Scientist: The target is a DUF7793 domain-containing protein from Chitinophagaceae: MELDTPYLHLRIKDNLLVGTYPGNLHIDLDIAHAIVRTRLSFTGGRNMPSIIMSQGVVSMDKPAREYLASEEGTLGLSASAIVVSSPFSRFLGNFFLRVNKPRKMPVKIFTDRLRAEEWLQQFIQQD

The starting minibinder is: LKELIKALREKMKKSSPIQKSQIKELIEAFEKIAKKYGEDEYDDEYKKFAKFVKSGQDLSNLSIILSFAN

Co-folded model of the target and the binder:
Amino acid sequence: MELDTPYLHLRIKDNLLVGTYPGNLHIDLDIAHAIVRTRLSFTGGRNMPSIIMSQGVVSMDKPAREYLASEEGTLGLSASAIVVSSPFSRFLGNFFLRVNKPRKMPVKIFTDRLRAEEWLQQFIQQD
Amino acid sequence: LKELIKALREKMKKSSPIQKSQIKELIEAFEKIAKKYGEDEYDDEYKKFAKFVKSGQDLSNLSIILSFAN
């Protein structure tokens, strides 16, 4: 099962939602709303653990970041593994996740998709 | 902390306009954390981050990471 749009590619693999942002993507608030709407329609409102391939994102303005991190922006996600291209970004992102307030949904940052998939196995719902 | 901020400001000089803005937000995020917990609380982490910045490593995906800086 697969869906492709100008701002997001979605696929379900082994009960994981696999999201990929296209290269040179600039996310504003309108695109952020579209991302969430598209995800919810694709999953039919089920809560799924997700891998987000984020290497293609060049910028995300502050309203978009706030929306995607909000309760509404995280609907349908039971956990999120975010894949980045830089070890610096991995260490920095996980530092901020540790230091700042706890989130409702587990989030962890990886540079390796296989490691992200391993981490997400614990969140796969049975039946 | 001051060594990390200095390194980030040097990196900004060589960065695209988009990345300059992202690094400014990153500096503000570190300053906020240091103001809240004191500069010594995460000193080891700040030294590690400064080393990464000085090594010339790519600072890609900062926009995603800034989502967690609040």
């Amino acid at each position: 099962m697969e869906l492709d749009t100008p701002y997001l590619h979605l696929r379900i693999k082994d009960n994981l939602l696999v999201g990929t942002y296209p290269g040179n993507l600039h996310i504003d608030l309108d695109i952020a709303h579209a991302i969430v709407r598209t995800r919810l329609s694709f999953t039919g409102g089920r809560n799924m653990p997700s891998i987000i391939m984020s290497q293609g994102v060049v910028s995300m303005d502050k309203p978009a970041r706030e929306y995607l991190a909000s309760e509404e922006g995280t609907l349908g996600l039971s956990a999120s593994a975010i894949v980045v291209s830089s070890p610096f970004s991995r260490f920095l992102g996980n530092f901020f996740l540790r230091v700042n307030k706890p989130r409702k949904m587990p989030v962890k940052i990886f540079t390796d998709r296989l490691r992200a998939e391993e981490w997400l196995q614990q969140f796969i719902q049975q039946d | 902390l001051k060594e990390l901020i200095k390194a980030l400001r040097e990196k900004m000089k060589k960065s695209s306009p988009i990345q300059k803005s992202q690094i400014k937000e990153l500096i503000e995020a570190f300053e906020k954390i240091a103001k809240k917990y004191g500069e010594d609380e995460y000193d080891d982490e700040y030294k590690k981050f400064a080393k990464f910045v000085k090594s010339g490593q790519d600072l890609s995906n900062l926009s995603i990471i800034l989502s967690f800086a609040n």

Where do they meet?

Colleague: The binder covers a target helix bearing Phe88, Phe91, Leu92, Phe95 and Phe96, and reaches neighboring loops and strands. All the structures and binding changes here are computed rather than measured.

Scientist: Binder Ile18 grazes target His26, Val58 and Ser59, and binder Lys48 rests on target Phe91. Do I18H and K48Y give better affinity than the starting design has?

Colleague: No, predicted affinity is about equal, so the start remains the current lead. The histidine meets target Ser59 and the tyrosine keeps Phe91. Losses elsewhere, including binder Gln22's hydrogen bond, may offset any gain.

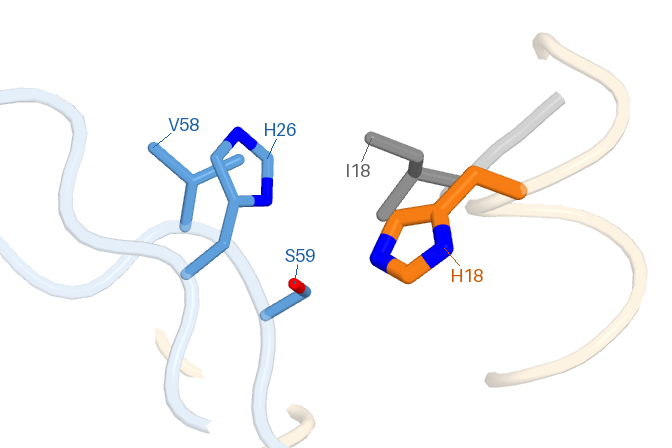
I18H beside target His26, Val58 and Ser59, with the old side chain gray, the new one orange and target residues blue. Throughout, dashed lines are the polar contacts of just the one model drawn; only those that persist from model to model count as bonds in the text.

Scientist: Binder Leu59 touches target Phe88, and binder Leu66 touches target Arg65. Which way does affinity move with L59V and L66K?

Colleague: Downward, in the prediction. The valine keeps its contact, but the lysine puts a positive charge near target Arg65. Repulsion is plausible, though neither edit is isolated.

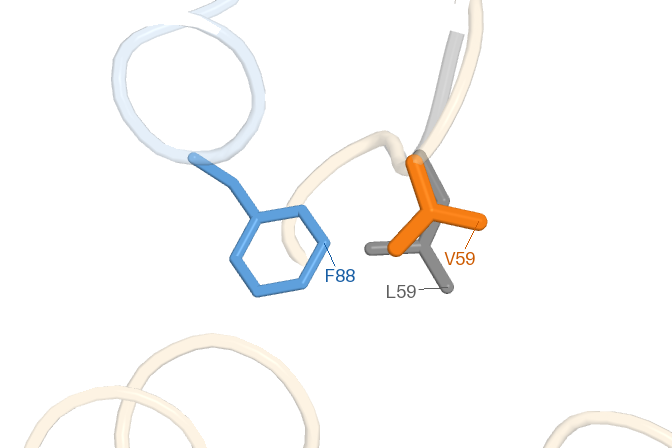
L59V beside target Phe88.

Scientist: Binder Ile64 sits against target Ser54 and Val57, while the binder's terminal Asn70 brushes target Asn100. Is I64V with N70G neutral?

Colleague: Yes, it is predicted to be neutral. Both keep their contacts, and binder Asn61 gains hydrogen bonds to the target backbone at Gln55 and Val57. The trimmed atoms seem dispensable.

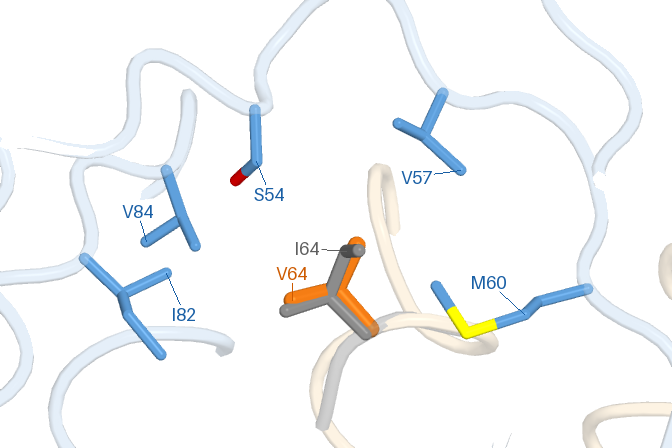
I64V among target Ser54, Val57, Met60, Ile82 and Val84.

Scientist: Binder Ser67, in the fourth helix, leans on target Arg65. Is the S67A mutant an improvement?

Colleague: No, its computed binding is on par. Alanine makes the same contact, suggesting that the hydroxyl adds little.

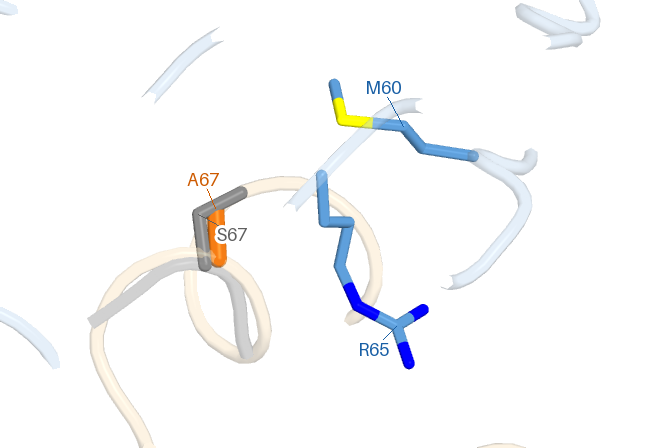
S67A near target Met60 and Arg65.

Scientist: Binder Asp58 and Ala69 make backbone hydrogen bonds to target Ser86 and Asn100 respectively, and the alanine touches target Phe96. Would D58E with A69V hurt binding?

Colleague: No, the prediction shows no real effect. Both bonds go, leaving the glutamate without a steady contact, but the valine keeps target Phe96. A new bond from binder Ser60 to target Ser86 may compensate.

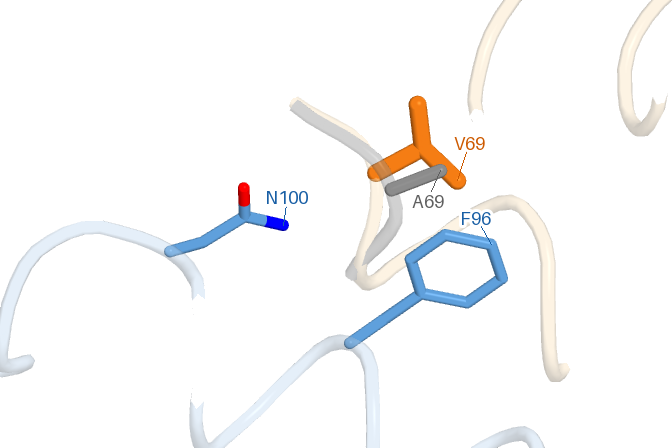
A69V beside target Phe96 and Asn100.

Scientist: Binder Ile65 contacts target Ser89, Leu92, Gly93 and Phe96, next to binder Ile64 on target Ser54 and Val57. Do I64V and I65V give better affinity?

Colleague: Yes, better predicted affinity, and this mutant becomes the current lead. The valines keep all those partners except Phe96. Binder Leu26 now reaches target Phe88, and binder Asn61 gains packing and a hydrogen bond with target Gln55. Smaller side chains may let the fourth helix settle more snugly. The earlier I64V mutant is neutral, which hints at I65V or the combination, but neither edit appears alone.

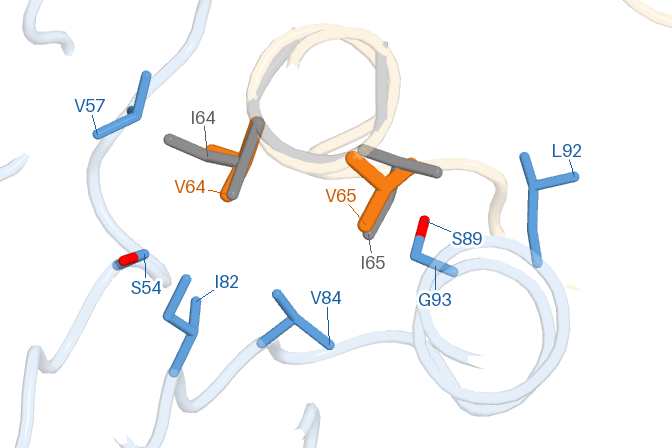
I64V and I65V among target Ser54, Val57, Ser89, Leu92 and Gly93.

Scientist: Binder Tyr37 hydrogen-bonds to target Val99's backbone. Binder Phe68 occupies a pocket of target Ile82, Leu97, Arg103, Val107 and Ile109. Where does affinity go with Y37F and F68I?

Colleague: Downward, as modelled. Without its hydroxyl, position 37 loses the bond. The isoleucine touches target Phe96, Leu97 and Ile109 but misses Ile82 and Val107. Either the lost bond or a less filled pocket could be responsible.

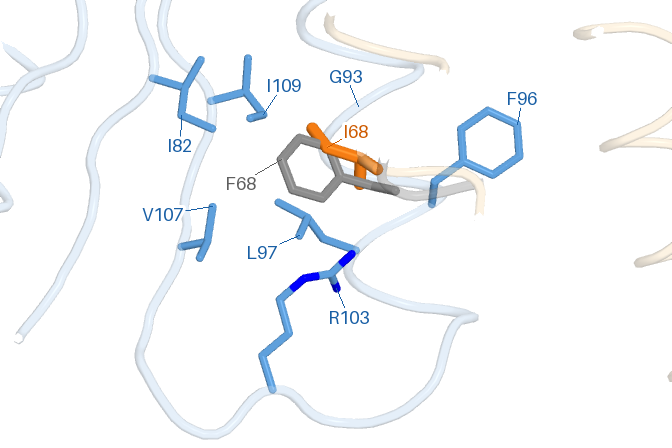
F68I among target Ile82, Phe96, Leu97, Val107 and Ile109.

Scientist: Binder Asn61, in a loop, hydrogen-bonds to the target backbone at Ser54, Gln55, Val57 and Ser85. Is N61T neutral when paired with F68M in that pocket?

Colleague: No, it is predicted to be severely detrimental. Threonine bonds to target Ser89 but loses the backbone network, probably because that needs asparagine's amide, which both donates and accepts. Methionine also misses target Ile82 and Val107, so both edits may contribute.

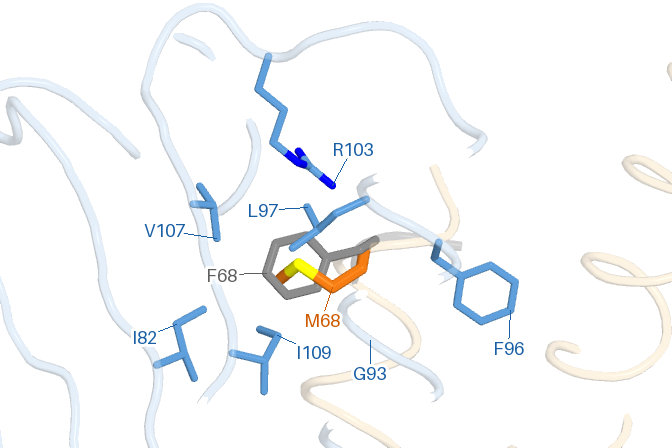
F68M among target Ile82, Gly93, Leu97, Val107 and Ile109.

Scientist: Binder Leu59 rests on target Phe88, and binder Ala69 on target Phe96. Is the L59H and A69W mutant an improvement?

Colleague: No, it's a predicted step backward. Both contacts persist, but position 69 loses its backbone bond to target Asn100, and binder Phe68 loses target Arg103. Tryptophan may be too bulky, or histidine too polar for its hydrophobic neighbor.

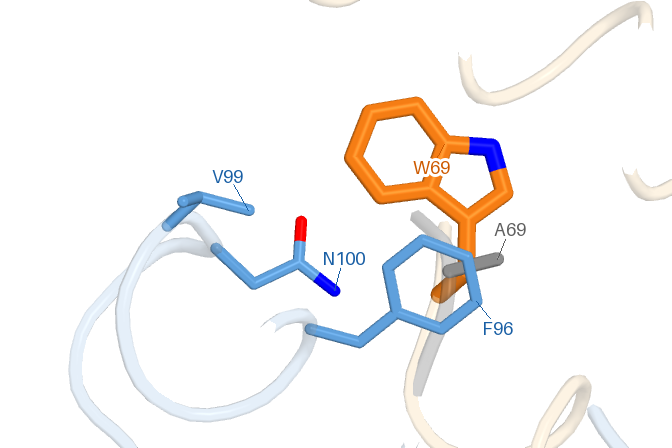
A69W beside target Phe96, Val99 and Asn100.

Scientist: Binder Leu62 also lies against target Phe88. Would L62Q hurt binding?

Colleague: Yes, it's predicted to hurt. Glutamine keeps that contact and adds a hydrogen bond to target Ser89, while binder Gln22, Leu26 and Phe52 lose contacts. The new bond probably doesn't repay placing a polar amide against a hydrophobic surface.

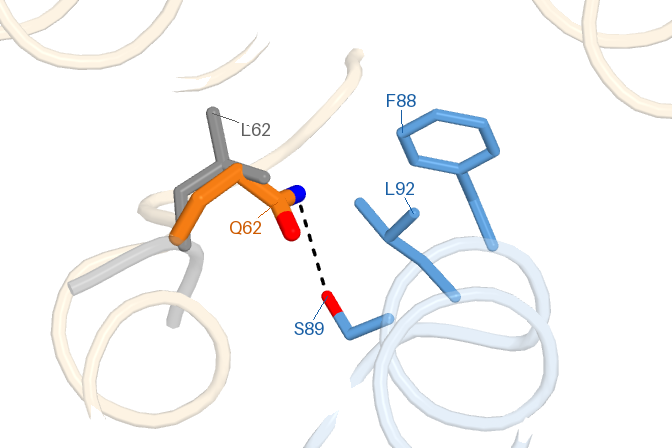
L62Q beside target Phe88, Ser89 and Leu92.

Scientist: Binder Gln57, in a loop, only skims target Pro87 and Phe88. Does Q57W give better affinity than the current lead has?

Colleague: No, poorer predicted affinity. Tryptophan settles onto target Phe88, but binder Leu26 loses that ring and binder Phe52 loses target Pro87. The added bulk may disturb existing packing.

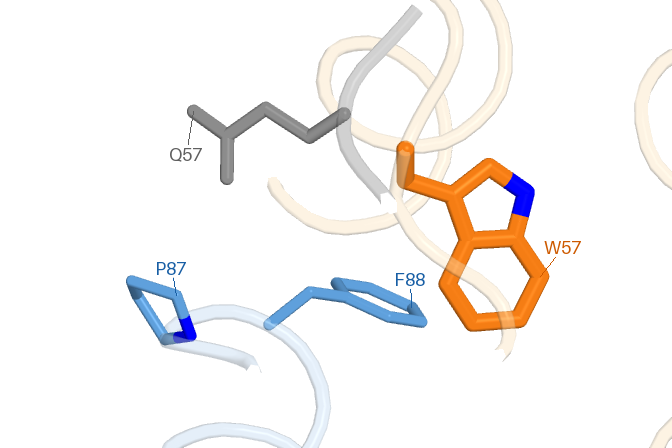
Q57W beside target Pro87 and Phe88.

Scientist: Binder Tyr42, in the third helix, covers target Phe95 and Val99. Which direction does affinity move with Y42P?

Colleague: Sharply downward, by the prediction. Proline makes no lasting target contact. Besides removing the aromatic ring, it lacks a backbone NH and may distort the helix.

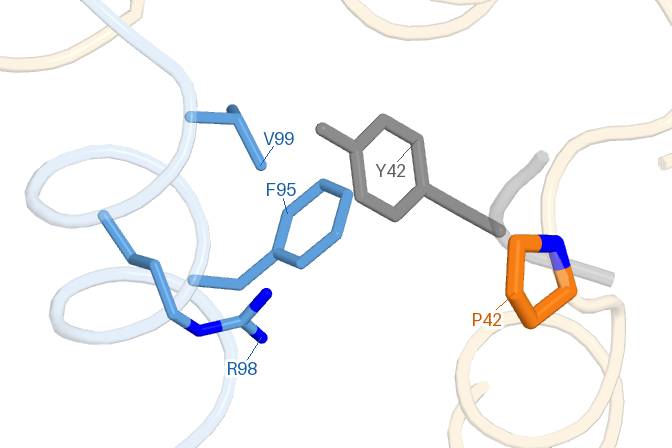
Y42P near target Phe95, Arg98 and Val99.

Scientist: Back to binder Asn61, bonded to the target's loops, and binder Phe68, in the pocket. Is N61F with F68V neutral?

Colleague: No, computed binding is far worse. The new phenylalanine only brushes target Ser86 and Ser89, and its ring cannot replace the amide's bonds. Valine lies against target Gly93 and Leu97, short of the strands. Both losses probably matter, in unknown shares.

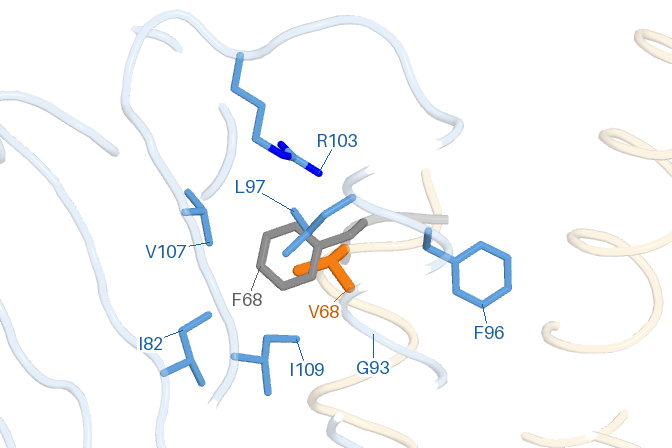
F68V among target Ile82, Gly93, Leu97, Val107 and Ile109.

Scientist: Binder Ala69 touches target Phe96 and bonds through its backbone to target Asn100. Is the A69S mutant an improvement?

Colleague: Yes, a predicted improvement, and A69S joins the two valines in the current lead. Serine makes the same contacts as alanine, so they don't explain the gain.

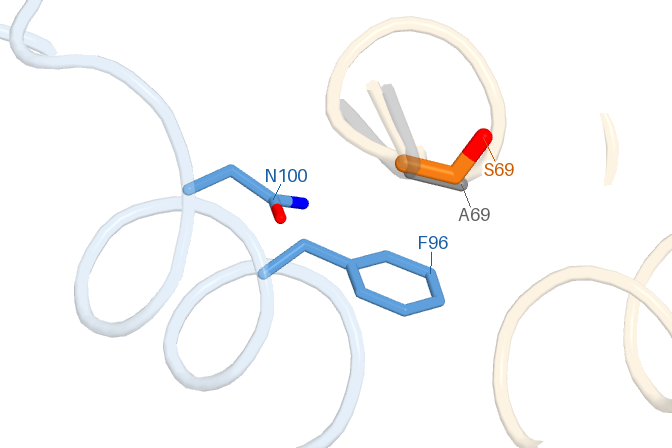
A69S beside target Phe96 and Asn100.

Scientist: Binder Glu25, in the second helix, forms a salt bridge with target Arg65. Would E25R hurt binding?

Colleague: Yes, it's predicted to hurt badly. Two positive charges now sit close together, and binder Leu66 also loses target Arg65. Turning attraction into repulsion is the likely cause.

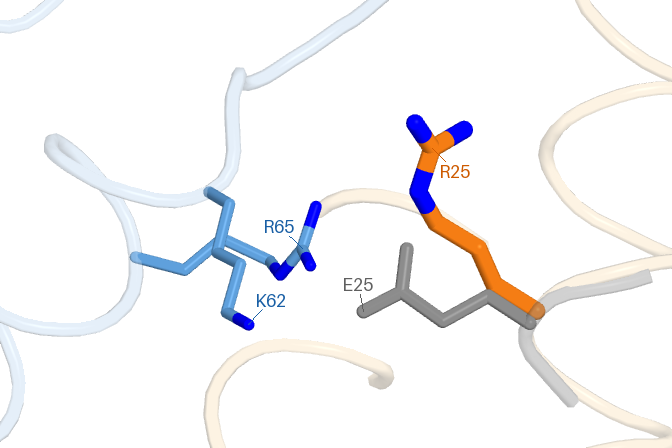
E25R near target Lys62 and Arg65.

Scientist: Binder Glu45 touches target Phe95 and pairs with target Arg98. Binder Phe49 contacts target Phe88, Phe91, Leu92 and Phe95. Do E45D and F49L give better affinity?

Colleague: No, about equal predicted affinity. Aspartate keeps the packing and salt bridge, and leucine loses only Phe95. Preserving charge and hydrophobic character seems sufficient.

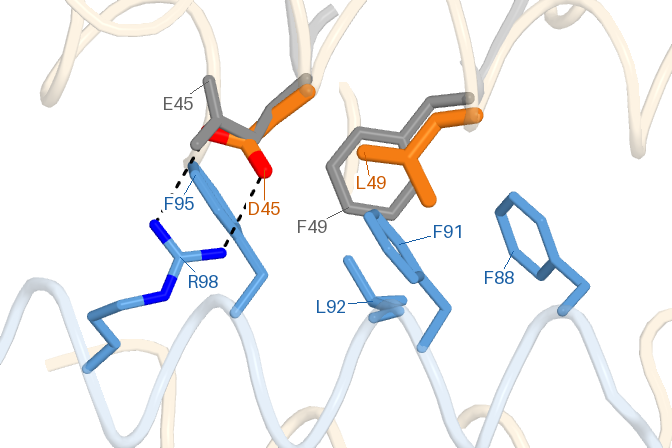
E45D and F49L against target Phe88, Phe91, Leu92, Phe95 and Arg98.

Scientist: Where does affinity move with F49L alone, replacing the ring on that same patch?

Colleague: Nowhere much; predicted affinity stays put. Leucine again holds target Phe88, Phe91 and Leu92. Other binder residues still cover target Phe95, which may make that contact expendable.

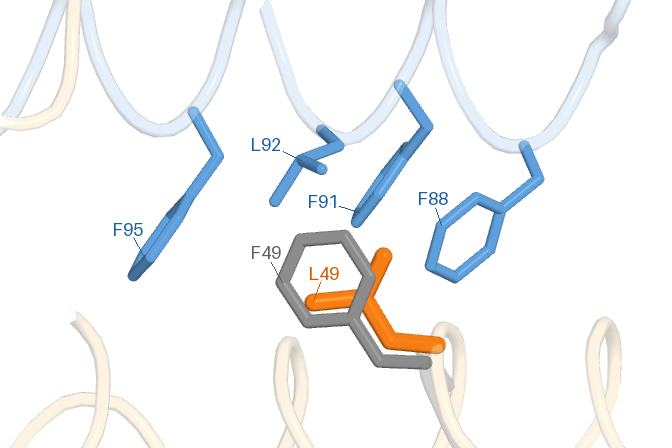
F49L against target Phe88, Phe91, Leu92 and Phe95.

Scientist: Binder Leu26 nestles against target Phe88, Leu92 and Phe96, and binder Val64 against target Ser54 and Val57. Is L26W with V64T neutral?

Colleague: No, it is strongly detrimental in the prediction. Tryptophan keeps only Leu92 and threonine only Ser54, while binder Gln22 and Asn61 lose hydrogen bonds to the target backbone. Excess bulk at 26 or new polarity at 64 could each upset the fit.

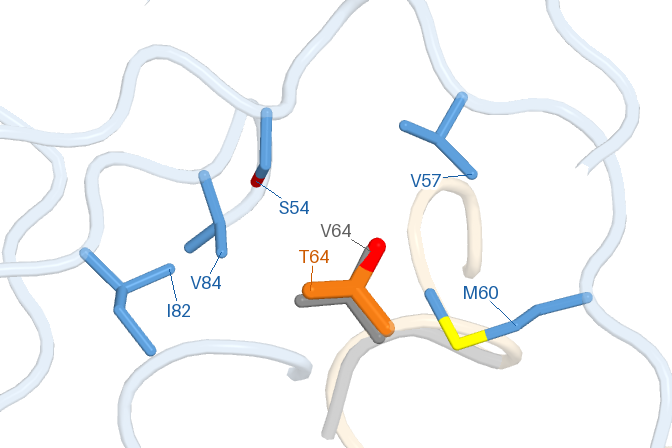
V64T among target Ser54, Val57, Met60, Ile82 and Val84.

Scientist: Binder Glu45 bridges to target Arg98, and binder Phe68 fills the pocket by target Ile82. Is the E45D and F68Y mutant an improvement?

Colleague: No, modelled binding is on par. The salt bridge survives, and tyrosine keeps the pocket contacts except Ile82. An aromatic ring apparently preserves most of the fit.

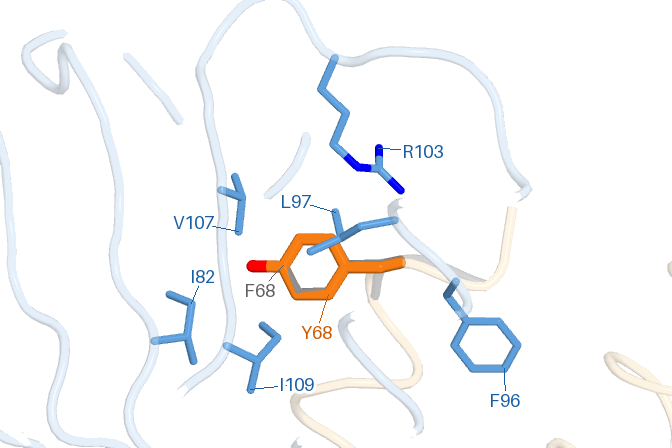
F68Y among target Ile82, Leu97, Arg103, Val107 and Ile109.

Scientist: Which design comes out best overall?

Colleague: The one carrying I64V, I65V and A69S. It is predicted to bind far better than the start, with a confidently modelled interface: LKELIKALREKMKKSSPIQKSQIKELIEAFEKIAKKYGEDEYDDEYKKFAKFVKSGQDLSNLSVVLSFSN

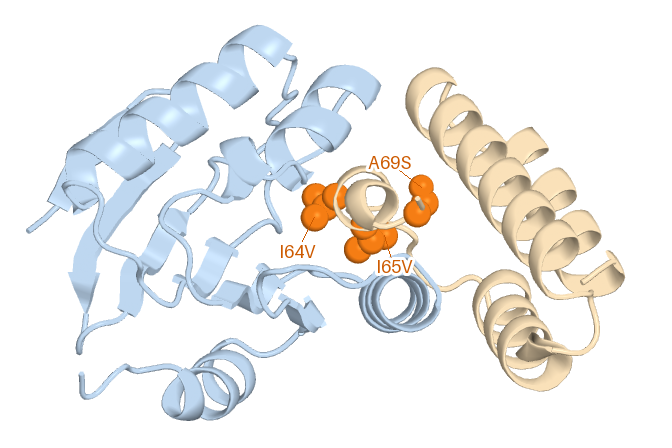
The final complex, with the target pale blue, the binder pale orange and the side chains from I64V, I65V and A69S as orange spheres.

Scientist: What does this target want from a binder?

Colleague: The predictions favor hydrophobic cover for the target's phenylalanine-rich helix, supplied by binder Leu26, Phe30, Ile33, Tyr42, Phe52 and Leu62, with phenylalanine or leucine at 49. They also favor binder Asn61 for bonding to the target's loop backbone and an aromatic ring at 68 for the pocket, though the evidence for both comes from paired edits. Nearby, small side chains do well: valines together at 64 and 65, and serine at 69. Acids suit the target's arginines, with binder Glu25 facing Arg65 and either glutamate or aspartate at 45 facing Arg98.

In the binder, the predictions argue against positive charge near target Arg65, proline at 42, glutamine at 62 and tryptophan at 57. Mutants that include tryptophan at 26 or 69 also fare worse, so a close fit looks more useful here than added bulk.